The binder covers a helix and the edge of a neighbouring β-sheet on a plasmid stabilization protein from the Terrabacteria group. This surface mixes hydrophobic side chains with arginines and aspartates.

Target sequence: MKPPRDELLRAALRRFAANPRDPLLRPHKLKGELGDYWAFSVDDDLRVLFRWDGDVCFLVGIGTHDEVY

The binder is a 124-residue nanobody, which starts as: EVQLVESGGGVVQPGGSLRLSCAASGFTISDYVMYWYRQAAGIERELIAAIRTSGGLIYVDSVKGRFTISRDNSENTMYLQMNSLRAEDTGLYYCARSYGDGKNYSGGDGELSWGQGTLVTVSS

This is the structural model for those sequences.
Amino acid sequence: MKPPRDELLRAALRRFAANPRDPLLRPHKLKGELGDYWAFSVDDDLRVLFRWDGDVCFLVGIGTHDEVY
Amino acid sequence: EVQLVESGGGVVQPGGSLRLSCAASGFTISDYVMYWYRQAAGIERELIAAIRTSGGLIYVDSVKGRFTISRDNSENTMYLQMNSLRAEDTGLYYCARSYGDGKNYSGGDGELSWGQGTLVTVSS
């Protein structure tokens, strides 16, 4: 199943665009060095980092749990 | 019937600007999340910007400060203003509409409704 993570990422991005506070994405503010960012979950490991500038959202990057936390 | 028609693509030099349009028919664009995706050769389509039903905006960070998504509900048309274009912005640009009726729907596993795309080429 070579691209299941890519499909999950695309689906999570669409869900996020519809509702950035969707509880299934488990969005949360990060701490430490990434304290200006938020993350939401694509799967058990993969996260998308984002930040707010006023009412505008910027998708900053993608990382695994170990890369983000 | 749902139709999305992109226009405004073309050839520009690096640093140039283009304004893309996505004319929608068969639905009201403010009832749905609307997206711009881009597809470079050999790569799957990637999300670059979205405008939510609330009017809230989402961008990928690589287009921050360069691209602006907007919509004109009276014309049922979405726009992408692209400034400071770079070679990596070259690709086929698609507009897309969220799955379902958009009011109570996430962008889950459903297939988006897509236009046919408009080509943007950034080269010297």

All structures and binding outcomes here are computed, and none has been measured. Numbering is sequential along each chain, and residues belong to the binder unless marked as the target's. Each round alters the current lead, the best design so far.

The first round puts leucine in place of Val33, a CDR1 residue resting on target Ala17 and Ala18, and arginine in place of Ala50, a CDR2 residue without a steady partner. Predicted binding is far worse than that of the starting design. No reliable pose emerges, perhaps because the larger side chains crowd the target helix.

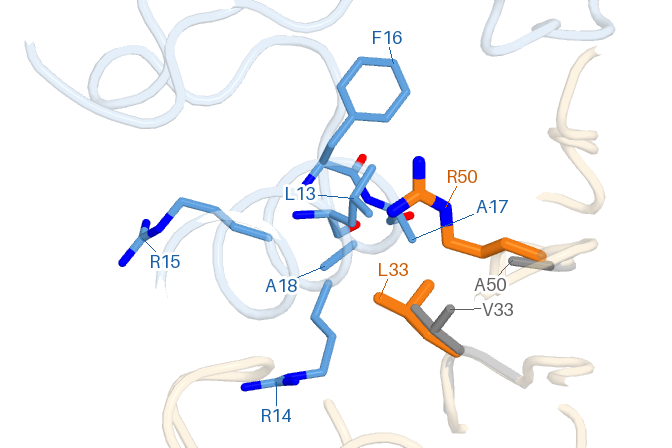
Leucine in place of Val33 and arginine in place of Ala50 are overlaid near target Leu13 to Ala18, with old side chains gray, new ones orange and target residues blue. The close-ups each come from a single predicted structure, whose polar contacts are dashed; the text counts only contacts that most of the models share.

In CDR3, leucines go in place of Gly107 and Gly110, which graze target Arg15 and Arg14, respectively. Following these swaps, the modelled complex shows greatly impaired binding. Its arrangement is uncertain, but the loop may need the small size or backbone freedom of glycine.

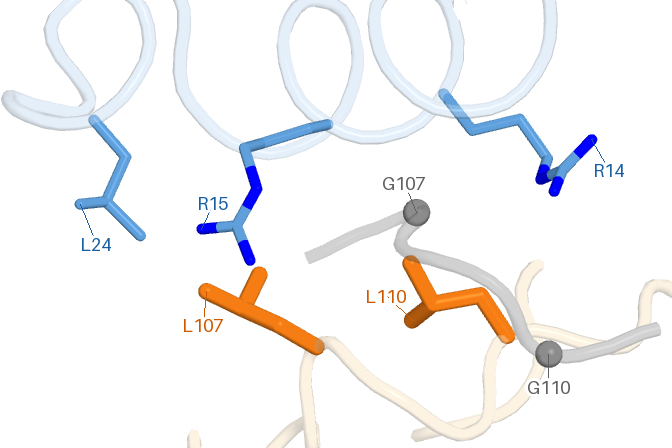
Leucines in place of Gly107 and Gly110 are overlaid near target Arg14, Arg15 and Leu24.

Next come glutamate in place of Tyr35, which touches target Ala17 from CDR1, and arginine in place of Tyr59 in CDR2. Tyr59 lies against target Val56 and Phe58, and its backbone hydrogen-bonds to target Cys57 and Leu59, as neighbouring strands do in a sheet. The pair appears detrimental to predicted binding. The binder cannot be placed with confidence, and either new charge could be costly against these nonpolar partners.

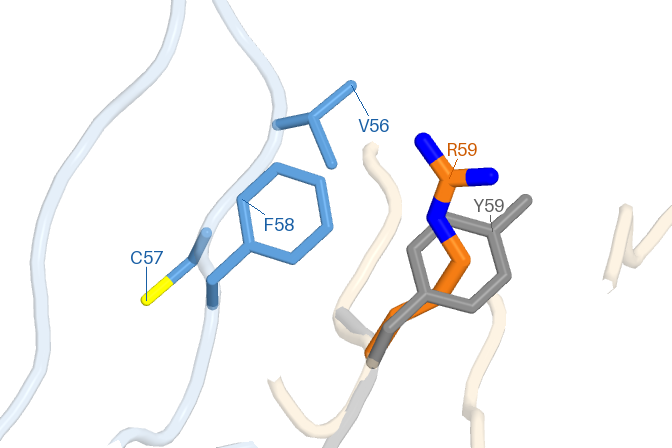
Arginine in place of Tyr59 is shown with target Val56, Cys57 and Phe58.

Another round tries valine in place of Ala50, which has no regular contact, and glutamate in place of Tyr59, on the target strand. Predicted binding is better than that of the current lead, and both swaps carry forward. Val50 reaches target Ala17, while Glu59 keeps the tyrosine's backbone bonds and packing partners. Elsewhere, Arg52 gains a hydrogen bond to the backbone of target Ala18, and Lys64 a salt bridge to target Asp53. Valine may fill a small gap, though this round cannot apportion credit.

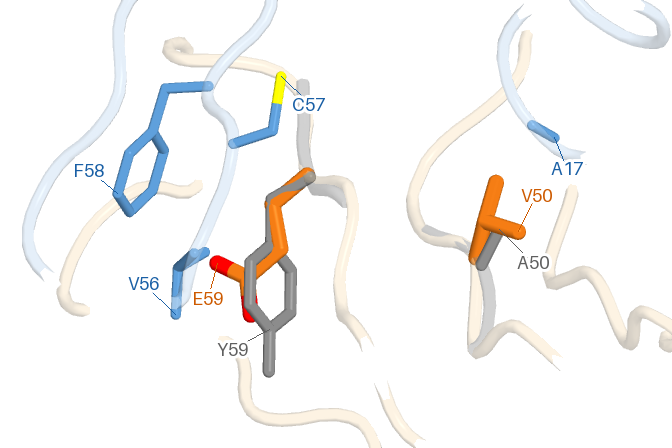
Valine in place of Ala50 and glutamate in place of Tyr59 are shown with target Ala17 and Val56 to Phe58.

Glutamine now goes in place of Tyr35, beside target Ala17, and valine in place of Leu57, which touches target Val56 and pairs with the backbone of target Cys57. Afterwards, the complex shows much weaker computed binding. There is no dependable pose to inspect, but both side chains shrink, so lost packing is plausible.

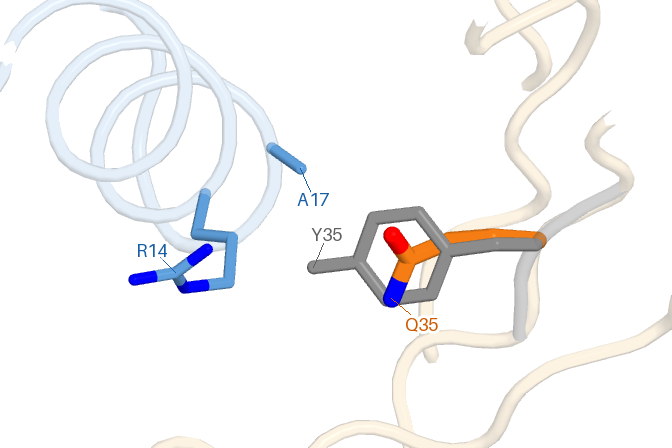
Glutamine in place of Tyr35 is overlaid near target Arg14 and Ala17.

Alanine in place of Val50 trims a side chain that meets target Ala17. This swap appears strongly detrimental to predicted binding, and the pose becomes uncertain. Because Glu59 remains, the comparison isolates valine: its two extra methyl groups matter in this background and probably drove the earlier gain.

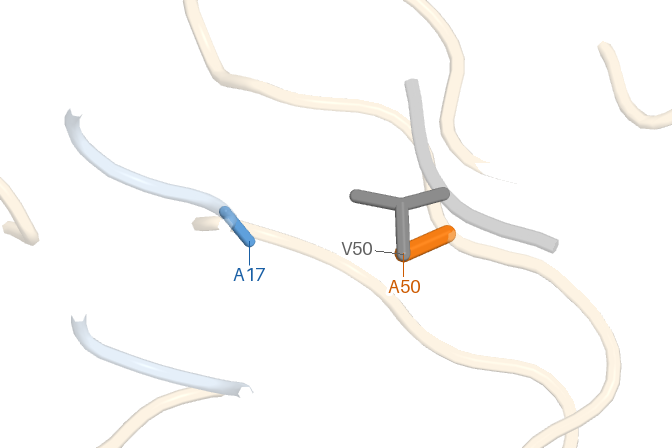
Alanine in place of Val50 is shown with target Ala17.

The next round puts methionine in place of Leu57, against target Val56, and leucine in place of Ile58, which spans target Phe16, Ala17, Cys57 and Leu59. Computed binding is far worse than that of the current lead, with no trustworthy pose. Both swaps stay hydrophobic, suggesting that shape matters where the target's helix meets its sheet.

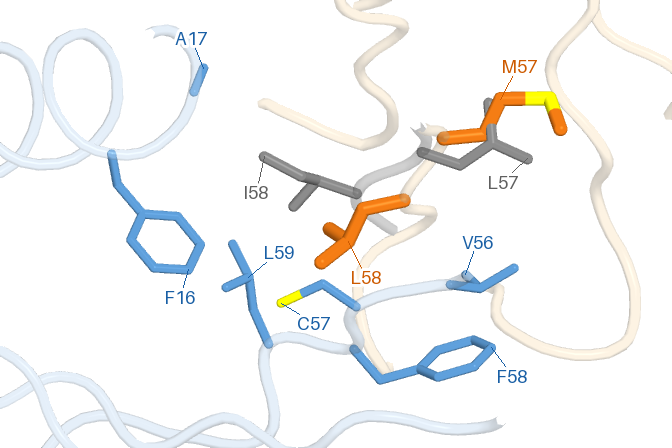
Methionine in place of Leu57 and leucine in place of Ile58 are overlaid near target Phe16, Ala17 and Val56 to Leu59.

Phenylalanine in place of Tyr35, on target Ala17, accompanies aspartate in place of Glu59, on target Val56 and Phe58. Following these swaps, modelled binding is severely impaired, and the contacts cannot be read reliably. The missing hydroxyl could be responsible, as could aspartate's shorter reach and low preference for strands.

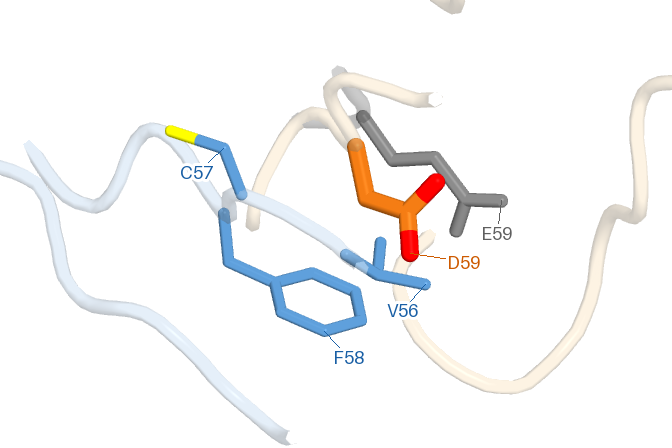
Aspartate in place of Glu59 is overlaid near target Val56 to Phe58.

Threonine goes in place of Arg52, a CDR2 residue that hydrogen-bonds to the backbone of target Ala17 and Ala18 and leans on target Ala17 and Pro20. The swap appears highly detrimental to predicted binding and leaves the binder without a clear position. Threonine is probably too short to reproduce arginine's bonds to the carbonyls at the helix end.

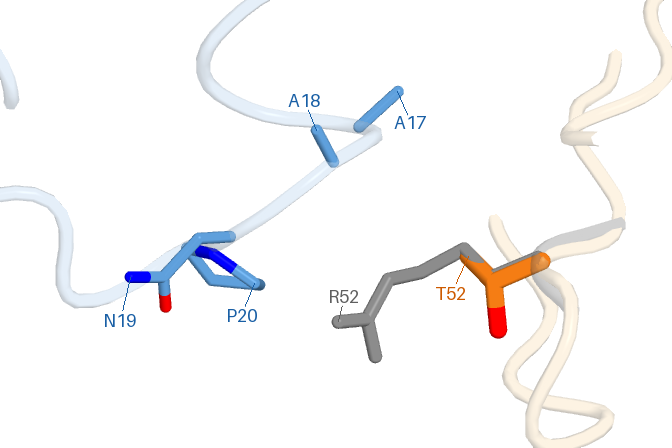
Threonine in place of Arg52 is overlaid near target Ala17 to Pro20.

Glycine is then tried in place of Arg52, at that same helix end, with methionine in place of Glu59, over target Val56 and Phe58. Predicted binding is better than that of the current lead, so both swaps are kept. Gly52 only brushes target Ala17, while Met59 retains the backbone pairing and lies against target Phe58. In CDR3, Ser98 and Gly100 engage target Arg14 as Leu112 lets go. Methionine may suit the aromatic ring well enough to offset the lost arginine contacts.

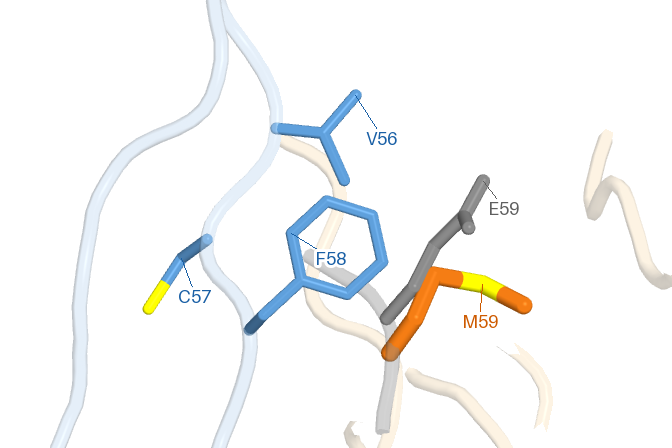
Methionine in place of Glu59 is shown with target Val56 to Phe58.

Asparagine in place of Ile58 changes the side chain lying among target Phe16, Ala17 and Leu59. Following this swap, the complex shows greatly impaired predicted binding and no convincing pose. An amide would probably give up water here without finding hydrogen-bond partners in return.

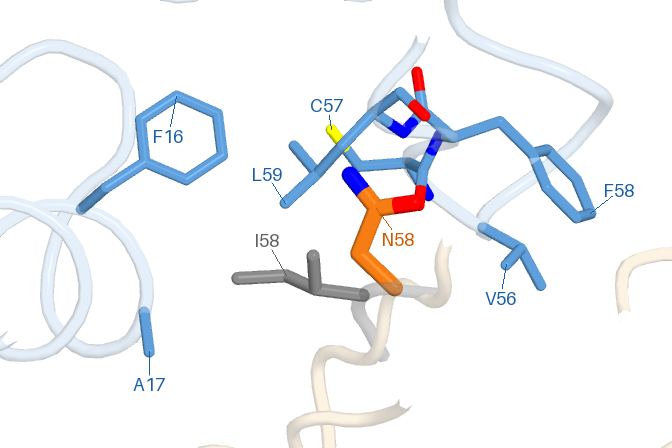
Asparagine in place of Ile58 is overlaid near target Phe16, Ala17 and Val56 to Leu59.

Back in CDR3, tyrosines go in place of Asp101, whose backbone bonds to target Arg14, and Gly102, which skims target Arg14 and Ala18. Together they appear detrimental to computed binding. Neither ring finds a lasting partner, and Val33 loses target Ala17, so the swaps seem to cost contacts without supplying any.

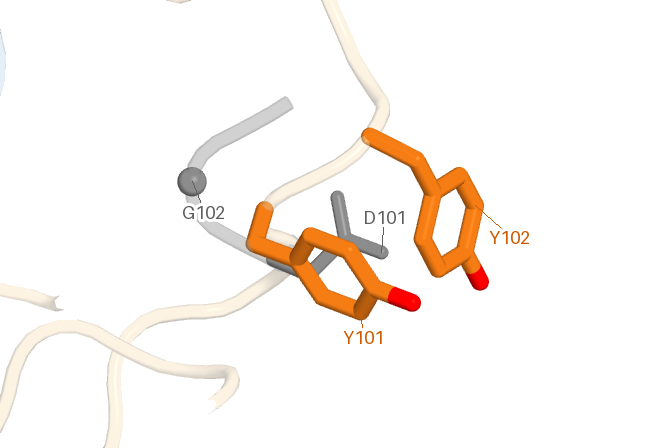
Tyrosines in place of Asp101 and Gly102 are shown with the old binder overlaid and no target residue close enough to draw.

Leucine in place of Val33, now touching target Arg14 and Ala17, is paired with arginine in place of Ile58, among target Phe16, Ala17 and Leu59. Predicted binding is far worse than that of the current lead, and the placement is unreliable. A buried charge is a likely cause, although Leu33 has now appeared in two poorly ranked variants.

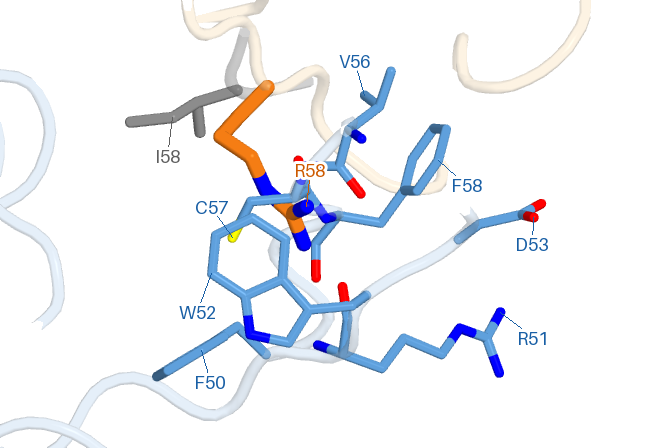
Arginine in place of Ile58 is overlaid near target Phe50 to Asp53 and Val56 to Phe58.

Proline in place of Asp101 revisits the backbone bond to target Arg14. After the swap, modelled binding is essentially unchanged, and the current lead keeps its aspartate. Pro101 makes only glancing contact with that arginine, while Tyr35 picks up target Arg10 and Ile58 target Cys57. The bond may be dispensable, or these contacts may compensate.

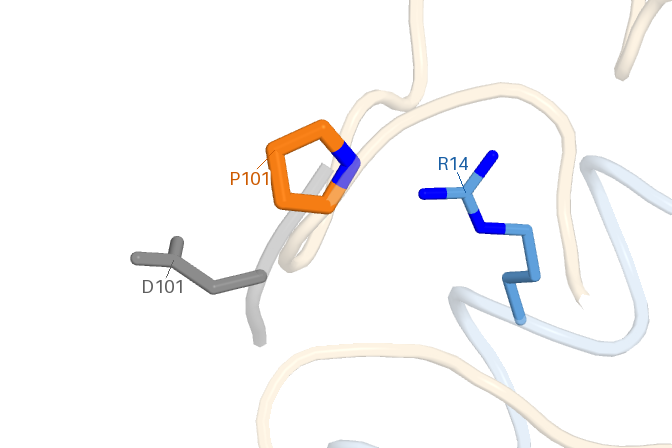
Proline in place of Asp101 is shown with target Arg14.

Arginine goes in place of Gly52, which scarcely reaches target Ala17. The swap appears greatly beneficial to predicted binding and is carried forward. Arg52 again bonds to the backbone of target Ala17 and Ala18 and rests on target Pro20, probably anchoring the helix end. This variant differs from the earlier Val50 and Glu59 lead only by Met59, so methionine evidently helped despite the glycine that came with it.

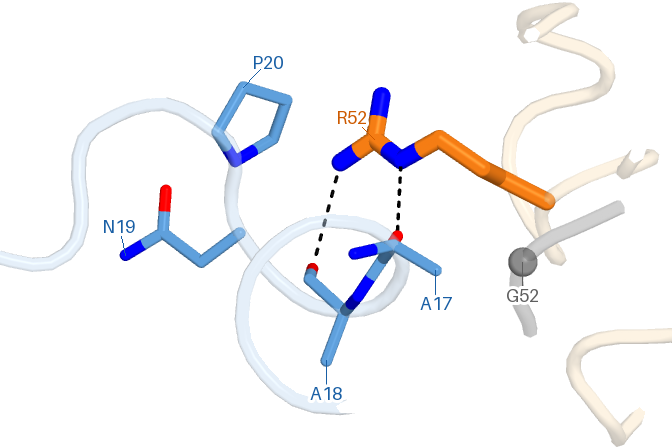
Arginine in place of Gly52 is shown with target Ala17 to Pro20.

Arginine in place of Tyr35, on target Ala17, comes with glutamate in place of Gly108, which lightly touches target Ala11 and Arg14. Computed binding is far worse than that of the current lead. Both new residues make only marginal contact, and Arg52 loses its bonds to the helix end, although Glu44 gains a salt bridge to target Arg10. Arginine may sit poorly near target Arg14, but neither swap is tested alone.

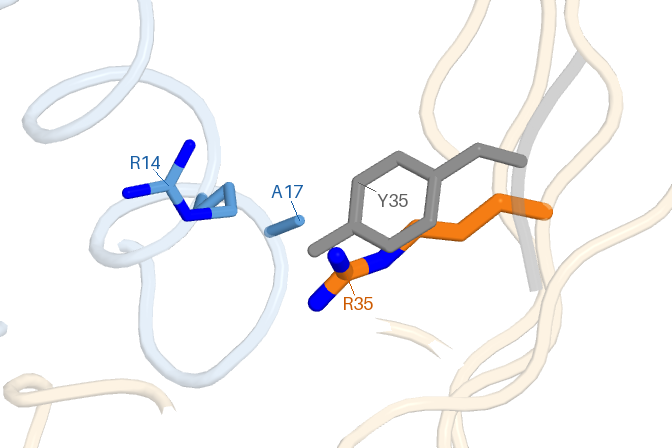
Arginine in place of Tyr35 is shown with target Arg14 and Ala17.

The best design overall has valine in place of Ala50 and methionine in place of Tyr59. Its predicted binding is far better than the start's, and its interface is modelled with moderate confidence.

Final sequence: EVQLVESGGGVVQPGGSLRLSCAASGFTISDYVMYWYRQAAGIERELIAVIRTSGGLIMVDSVKGRFTISRDNSENTMYLQMNSLRAEDTGLYYCARSYGDGKNYSGGDGELSWGQGTLVTVSS

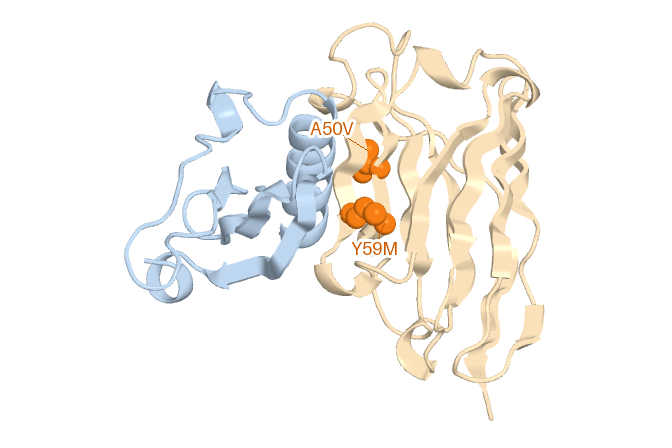
The final complex has the target in pale blue, the binder in pale orange, and Val50 and Met59 as orange spheres.

The predictions favor a binder that holds both the target's sheet edge and its helix end. Leu57, Met59 and Asp61 pair with the backbone of target Cys57 and Leu59, with methionine preferred to glutamate over target Phe58. Hydrophobic Ile58 bridges helix and sheet, and the long Arg52 side chain reaches the backbone of target Ala17 and Ala18. Valine beats alanine at position 50 where they are compared directly, although it has no steady target contact in the final model.

Around this core, Tyr35 covers target Ala17, Asp61 and Lys64 form salt bridges with target Arg51 and Asp53, and Gly107 and Gly110 offer their backbones to target Arg14. The predictions argue against a polar residue at binder position 58 or a short one at 52. On the less certain evidence of paired swaps, they also disfavor replacing Tyr35, enlarging Val33 or putting bulky residues in place of the CDR3 glycines.